# Redesigning an Antibody Fv Against a Bacterial Thioesterase Domain Protein

## The target and its site

The target is a thioesterase domain-containing protein from Bacteria, and the sequence shown may be only one domain of it. Enzymes of this class typically cleave thioester bonds.

Target sequence: MSSPLGGRLEYDLQKIVEGWGGERQRPEALIVGFHTQGTLPPLYWCCQGRDELLPLVELMGVERPIYAMRSLSQLVKRPQRDNPALAARYVDEILQLQPEGPYYVGGFSEGGRIAHH

The binder is an antibody Fv, a heavy variable domain (H:) paired with a light one (L:). Residues are numbered sequentially along each chain shown.

Starting sequence: VH: EVQLVQSGAEVKKPGESLKISCKGSGYRFDWFSIGWVRQMPGKGLEWMGVIYPEDSYIRYSPSFQGQVTISADKSISTAYLQWSSLKASDTAMYYCAREDDVDPPELDTEDIDVWGKGTTVTVSS VL: QSVLTQPPSASGTPGQRVTISCSGSSSNIGGNYVYWYQQLPGTAPKLFIYRNNQRPSGVPDRFSGSKSGTSASLAISGLRSEDEADYYCAAWDSSLEIGVFGTGTKVTVL

All structures and binding outcomes described here were computed by a model; none was measured.

The starting design faced a site with two characters. One part is basic: target Arg8, Arg70, Lys77, Arg78 and Arg81. The other is a largely greasy helical face with target Leu9, Asp12 and Ile16, bordered by Leu75. H:Glu54 and H:Asp55 in CDR-H2 paired with the arginines, while CDR-H3 supplied H:Val102, H:Pro104, H:Glu106 and H:Leu107 to the helix. L:Trp92 covered target Lys77. This design was the first parent sequence.

## H:Y52D and H:V102L

The mutant carried H:Y52D in CDR-H2 and H:V102L in CDR-H3. Its predicted affinity was essentially unchanged, and the parent sequence was kept. H:Tyr52 had lain against target Arg78; H:Asp52 formed salt bridges with Arg78 and Arg81. H:Leu102 still touched Arg8, Leu9 and Asp12 and reached Val76. However, H:Asp103 lost its backbone hydrogen bond with Leu75, and H:Pro104 lost Asp12. The new charge pairs may have been offset by these losses.

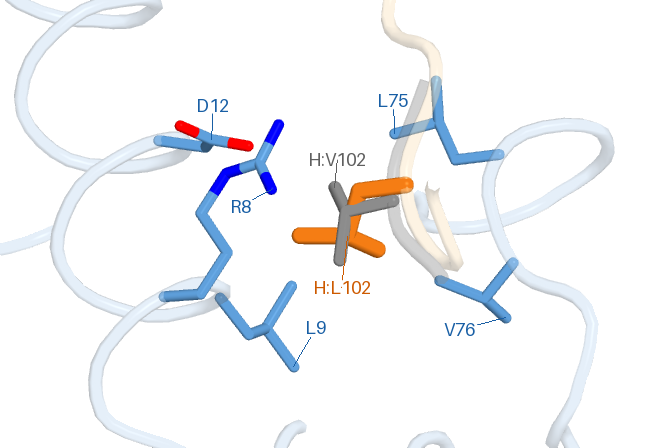
H:V102L beside target Arg8, Leu9, Asp12, Leu75 and Val76, with the old side chain in gray, the new one in orange and target residues in blue. Only one of the repeated predictions is pictured each time, with dashes for its possible hydrogen bonds; a bond that most other predictions lack is treated as absent in the text.

## H:F32L and H:V102T

Here H:F32L in CDR-H1 was combined with H:V102T. Predicted affinity was lower, so the parent sequence stayed in place. H:Phe32 had rested on target Arg8, where H:Leu32 made only marginal contact. H:Thr102 hydrogen bonded to Asp12 but kept only Leu9 of the three residues that valine had covered. A likely reason is that a small polar side chain suits this partly greasy spot less well, though the two replacements were not separated.

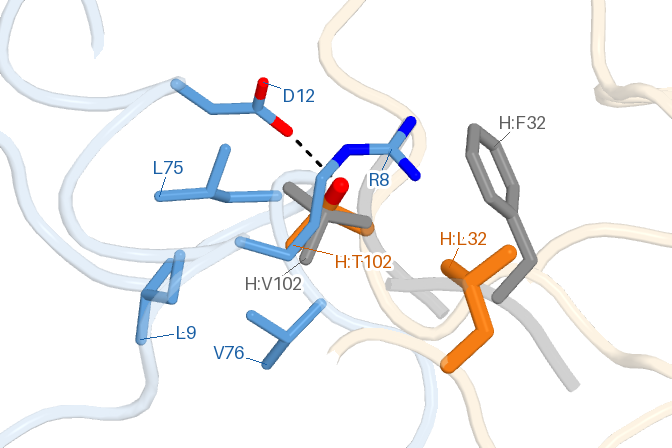
H:F32L and H:V102T shown with target Arg8, Leu9, Asp12, Leu75 and Val76.

## H:Y52F and H:P104F

This mutant joined H:Y52F to H:P104F, near the middle of CDR-H3. Predicted affinity was higher, and both replacements entered the new parent sequence. H:Phe52 kept the contact with target Arg78 that tyrosine had made. H:Pro104 had touched Asp12, Ile16 and Leu75; H:Phe104 touched those and also Leu9, Leu13, Arg70 and Leu72. The larger hydrophobic surface at 104 plausibly helped, although the pair was tested only together.

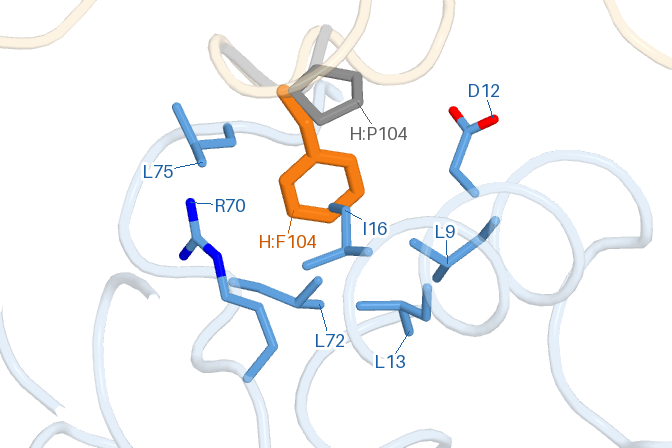
H:P104F among target Leu9, Asp12, Leu13, Ile16, Arg70, Leu72 and Leu75.

## H:V102I and H:T109Y

Two CDR-H3 positions changed, H:V102I and H:T109Y. Predicted affinity rose again, and both replacements were carried forward. In the parent sequence H:Val102 had touched target Leu9 and Val76. H:Ile102 kept these, added Arg8, and hydrogen bonded to Arg8 through its backbone. H:Thr109 had made little contact with the target, whereas H:Tyr109 hydrogen bonded to Asp12. Extra nonpolar bulk at 102 and a new polar contact at 109 are both reasonable contributors.

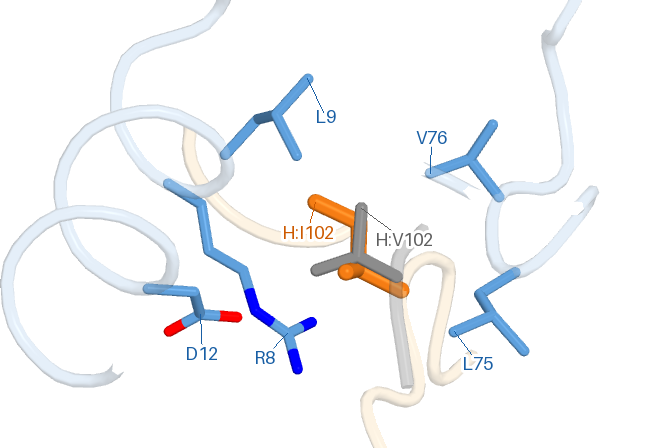
H:V102I near target Arg8, Leu9, Asp12, Leu75 and Val76.

## H:I102F and H:F104L

The next mutant combined H:I102F with H:F104L. Its predicted affinity was lower than that of the parent sequence, which was retained. H:Phe102 still lay against target Arg8, Leu9 and Val76, but the backbone hydrogen bond to Arg8 disappeared. H:Leu104 kept Asp12, Ile16 and Leu75 while losing Leu9, Leu13, Arg70 and Leu72. The smaller side chain at 104 probably covered less of the greasy surface.

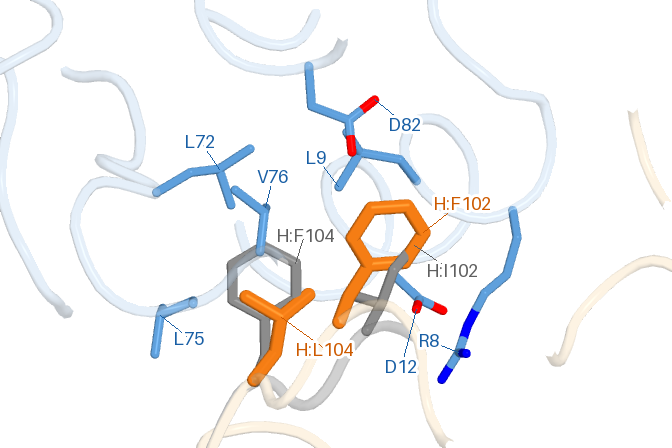
H:I102F and H:F104L with target Arg8, Leu9, Asp12, Leu72, Leu75, Val76 and Asp82.

## H:F32I and H:D55F

H:F32I was paired with H:D55F in CDR-H2. Predicted affinity was about the same, and the parent sequence did not change. H:Ile32 still touched target Arg8. H:Asp55 had formed salt bridges with Arg78 and Arg81; H:Phe55 instead lay against Pro4, Gly6 and Arg81. H:Glu54 also lost its salt bridge with Arg81. The new nonpolar contacts may have compensated for the missing charge pairs.

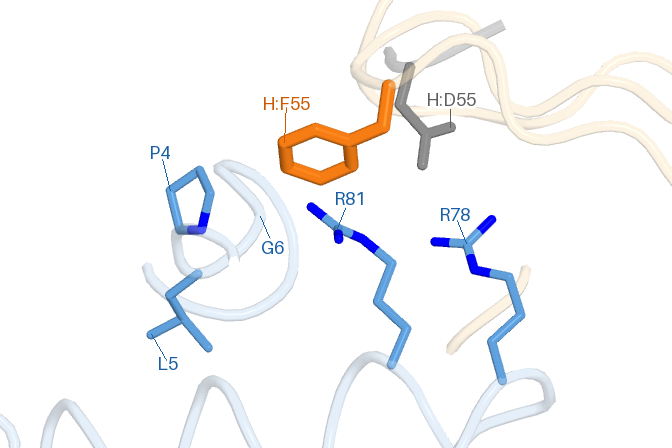
H:D55F near target Pro4, Leu5, Gly6, Arg78 and Arg81.

## H:I102V and H:E106Y

This mutant returned position 102 to valine with H:I102V and added H:E106Y. Predicted affinity was much lower, and the parent sequence was kept. H:Val102 retained only target Arg8, losing Leu9 and Val76. H:Glu106 had touched Ile16 and formed a salt bridge with Arg70; H:Tyr106 contacted and hydrogen bonded to Asp12 instead. Tyrosine cannot replace the negative charge opposite Arg70, which may account for part of the fall.

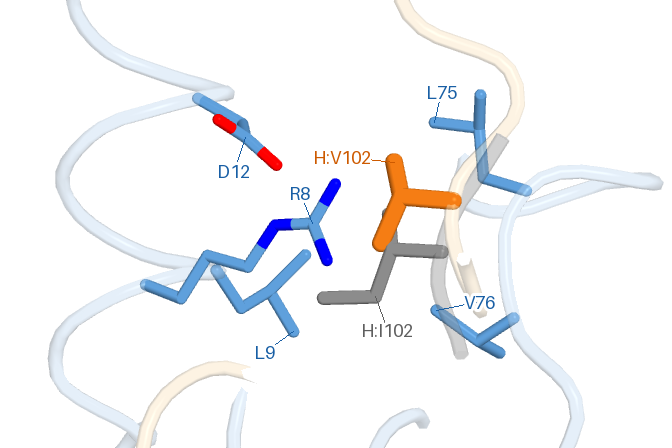
H:I102V near target Arg8, Leu9, Asp12, Leu75 and Val76.

## H:F52Y and H:F104P

H:F52Y and H:F104P together restored the starting residues at both positions. Predicted affinity was much lower, leaving the parent sequence unchanged. H:Tyr52 touched target Arg78 just as phenylalanine had. H:Pro104 kept only Ile16 and Leu75 from phenylalanine's wide set of contacts. Elsewhere, H:Asp101 lost its salt bridge with Lys77 and sat near the like-charged Asp82. The loss of hydrophobic surface at 104 is the more likely cause, since the contact at 52 was preserved.

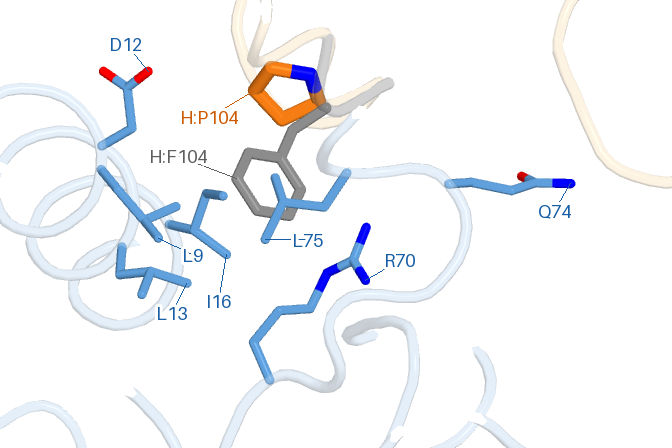
H:F104P beside target Leu9, Asp12, Leu13, Ile16, Arg70, Gln74 and Leu75.

## H:E106Y and H:L107T

Two neighbors in CDR-H3 changed, H:E106Y and H:L107T. Predicted affinity was much lower, and the parent sequence stood. H:Glu106 gave up target Ile16 and its salt bridge with Arg70, while H:Leu107 gave up Asp12, Lys15 and Ile16. Neither new side chain held a steady contact, and H:Tyr109 lost its hydrogen bond to Asp12. Removing a charge and a greasy side chain together plausibly weakened this end of the loop.

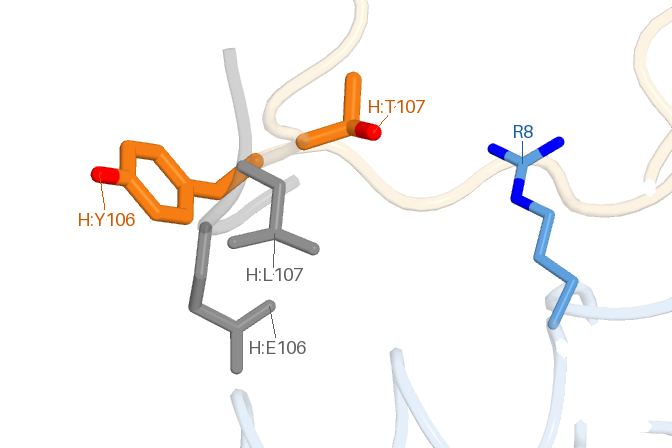
H:E106Y and H:L107T near target Arg8, with the old binder laid onto the new pose.

## H:F52Y, H:D103I, H:F104V and L:W92D

Four replacements were combined: H:F52Y, H:D103I, H:F104V and L:W92D in CDR-L3. Predicted affinity was much lower, so none was carried forward. Position 52 kept target Arg78, and H:Ile103 kept the backbone hydrogen bond with Leu75. L:Asp92 exchanged tryptophan's hydrogen bond to the Lys77 backbone for a salt bridge with that lysine. H:Val104, however, touched only Ile16. Its small size is a probable factor, but the combination isolates no single cause.

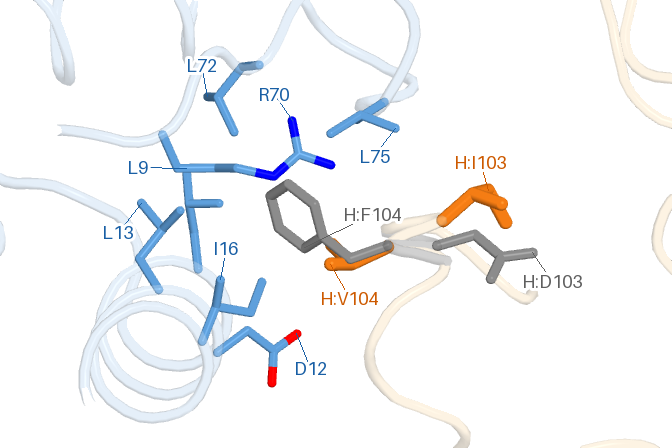
H:D103I and H:F104V with target Leu9, Asp12, Leu13, Ile16, Arg70, Leu72 and Leu75.

## H:E54D and H:F104M

H:E54D in CDR-H2 accompanied H:F104M. Predicted affinity was lower, and the parent sequence remained. H:Glu54 had touched target Gly6, hydrogen bonded to the Gly7 backbone and paired with Arg81. The shorter H:Asp54 paired with Arg78 and Arg81 but lost both glycines. H:Met104 kept only Ile16 and Leu75. Methionine is nonpolar but lacks an aromatic ring, and here it seemed a poor substitute for phenylalanine.

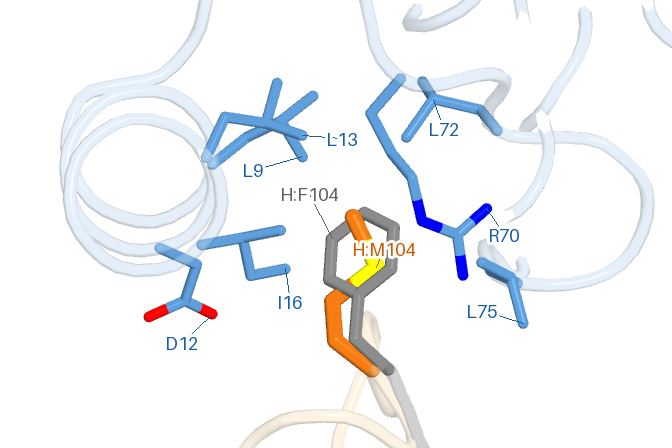
H:F104M near target Leu9, Asp12, Leu13, Ile16, Arg70, Leu72 and Leu75.

## H:Y57L, H:D103N, H:P105A and H:Y109R

This mutant carried H:Y57L, H:D103N, H:P105A and H:Y109R. Predicted affinity was much lower, and the parent sequence was retained. H:Leu57 still touched target Arg78, and H:Asn103 kept the backbone hydrogen bond with Leu75. H:Ala105 lost proline's contact with Leu75. H:Arg109 formed a salt bridge with Asp12 but also lay close to Arg8. Repulsion between the two arginines may have contributed to the drop.

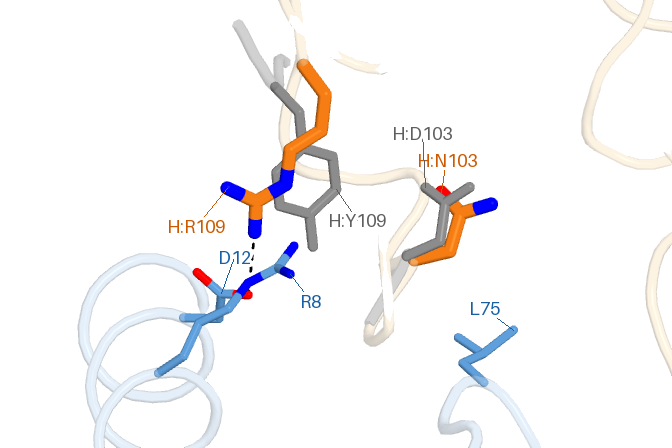
H:D103N and H:Y109R shown with target Arg8, Asp12 and Leu75.

## H:D101Q, H:F104Y, H:L107N and H:Y109H

Four CDR-H3 replacements came together: H:D101Q, H:F104Y, H:L107N and H:Y109H. Predicted affinity was much lower, and the parent sequence was unchanged. H:Gln101 lost the salt bridge and backbone hydrogen bond with target Lys77. H:Tyr104 hydrogen bonded to Asp12 yet touched fewer residues than phenylalanine, and H:Asn107 lost leucine's helix contacts. H:His109 moved from Asp12 to Arg8. The added polarity at 104 and 107 probably suited the greasy surface poorly.

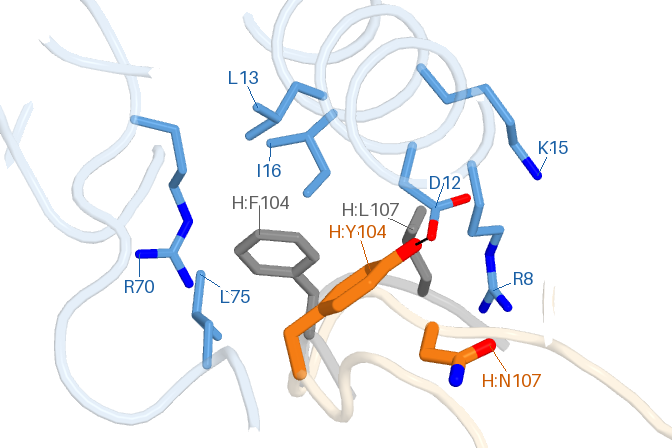
H:F104Y and H:L107N near target Arg8, Asp12, Leu13, Lys15, Ile16, Arg70 and Leu75.

## H:E99D and H:F104M

Methionine at 104 appeared again, now as H:F104M with H:E99D. Predicted affinity was lower, and the parent sequence was kept. H:Asp99 preserved glutamate's salt bridge with target Lys77, though H:Asp101 lost its own. H:Met104 touched only Ile16 and Leu72. With the charge at 99 intact, the reduced contact at 104 is the likelier explanation.

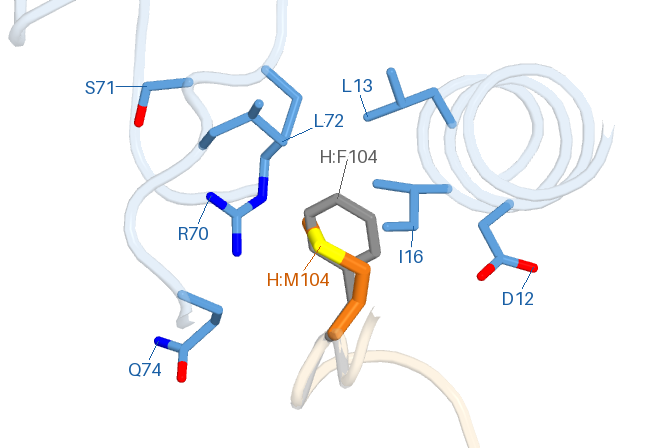
H:F104M with target Asp12, Leu13, Ile16, Arg70, Ser71, Leu72 and Gln74.

## H:D55K and H:E106Y

H:D55K and H:E106Y replaced two acidic residues. Predicted affinity was much lower, and the parent sequence stayed. H:Asp55 had paired with target Arg78 and Arg81, and H:Glu106 with Arg70. The model gave no reliable placement for either new side chain, so their contacts cannot be compared. Placing a positive lysine near two arginines would be expected to cause repulsion.

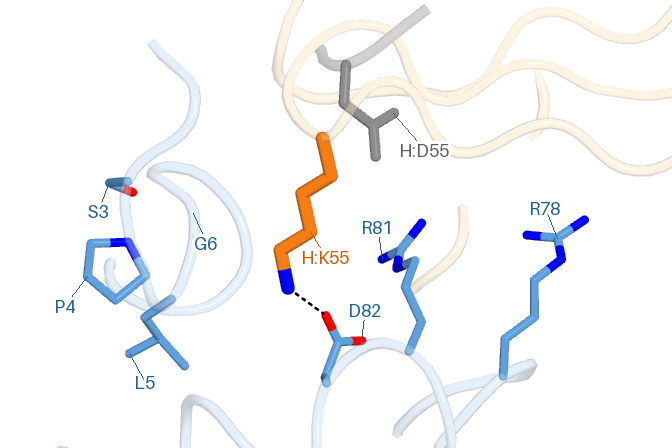
H:D55K near target Ser3, Pro4, Leu5, Gly6, Arg78, Arg81 and Asp82.

## H:F52Y, H:D113E, L:I98V and L:G99S

The last mutant combined H:F52Y, H:D113E, L:I98V and L:G99S. Predicted affinity was higher, and all four replacements were adopted. H:Tyr52 kept the contact with target Arg78; the other three positions had no steady target contact before or after. Elsewhere, H:Asp103 gained hydrogen bonds to Ser73 and the Gln74 backbone, while H:Asp101 and H:Ile102 lost backbone hydrogen bonds. The contacts do not clearly explain the gain or assign it to one replacement.

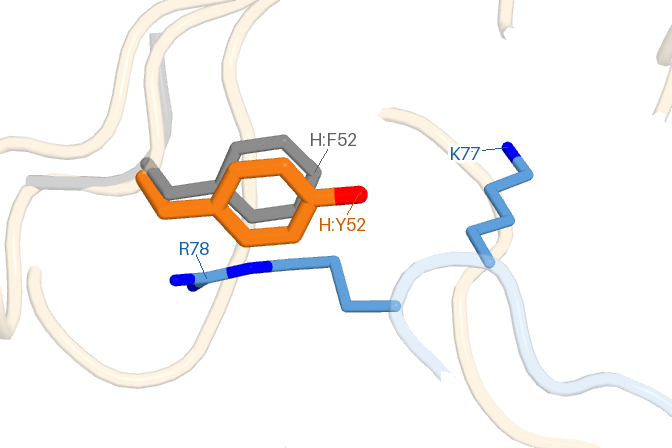
H:F52Y shown with target Lys77 and Arg78.

## The final design

This last parent sequence was the best overall, with predicted affinity far higher than that of the starting design. It differed by H:V102I, H:P104F, H:T109Y, H:D113E, L:I98V and L:G99S; position H:52 was tyrosine once more.

Final sequence: VH: EVQLVQSGAEVKKPGESLKISCKGSGYRFDWFSIGWVRQMPGKGLEWMGVIYPEDSYIRYSPSFQGQVTISADKSISTAYLQWSSLKASDTAMYYCAREDDIDFPELDYEDIEVWGKGTTVTVSS VL: QSVLTQPPSASGTPGQRVTISCSGSSSNIGGNYVYWYQQLPGTAPKLFIYRNNQRPSGVPDRFSGSKSGTSASLAISGLRSEDEADYYCAAWDSSLEVSVFGTGTKVTVL

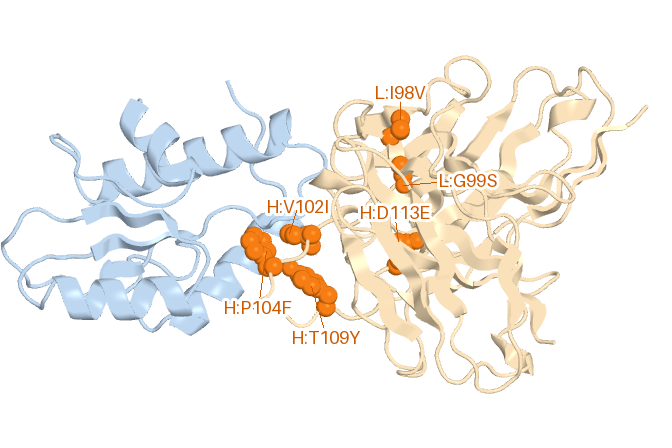
The whole complex, with the target in pale blue, the binder in pale orange and the side chains that differ from the start as orange spheres.

## What this target wants from a binder

The predictions favor a CDR-H3 that fills the greasy helical face and acidic residues that answer the basic rim. Position H:104 gave the most consistent lesson: phenylalanine was preferred, while leucine, methionine, valine, proline and tyrosine all accompanied lower predicted affinity. Each had partner replacements, but the pattern points to a large, aromatic, nonpolar side chain.

At H:102, isoleucine is favored. Leucine was neutral against the original valine, while threonine, phenylalanine and a return to valine appeared in weaker mutants. At H:107, leucine is best kept, since threonine and asparagine lost its contacts. Tyrosine is favored at H:109, where arginine and histidine fared poorly in combinations.

Acidic residues suit H:99 and H:101 opposite target Lys77, and H:106 opposite Arg70; tyrosine at 106 accompanied a large predicted loss each time. Acids at H:54 and H:55 face the arginines, though phenylalanine at 55 was tolerated, so that charge may not be essential. Lysine there is best avoided. Position H:52 is permissive, accepting tyrosine, phenylalanine or aspartate. On the light chain, L:Trp92 covers Lys77 and L:Tyr33 hydrogen bonds to Gln74 in the final model, but the evidence for either preference is thin.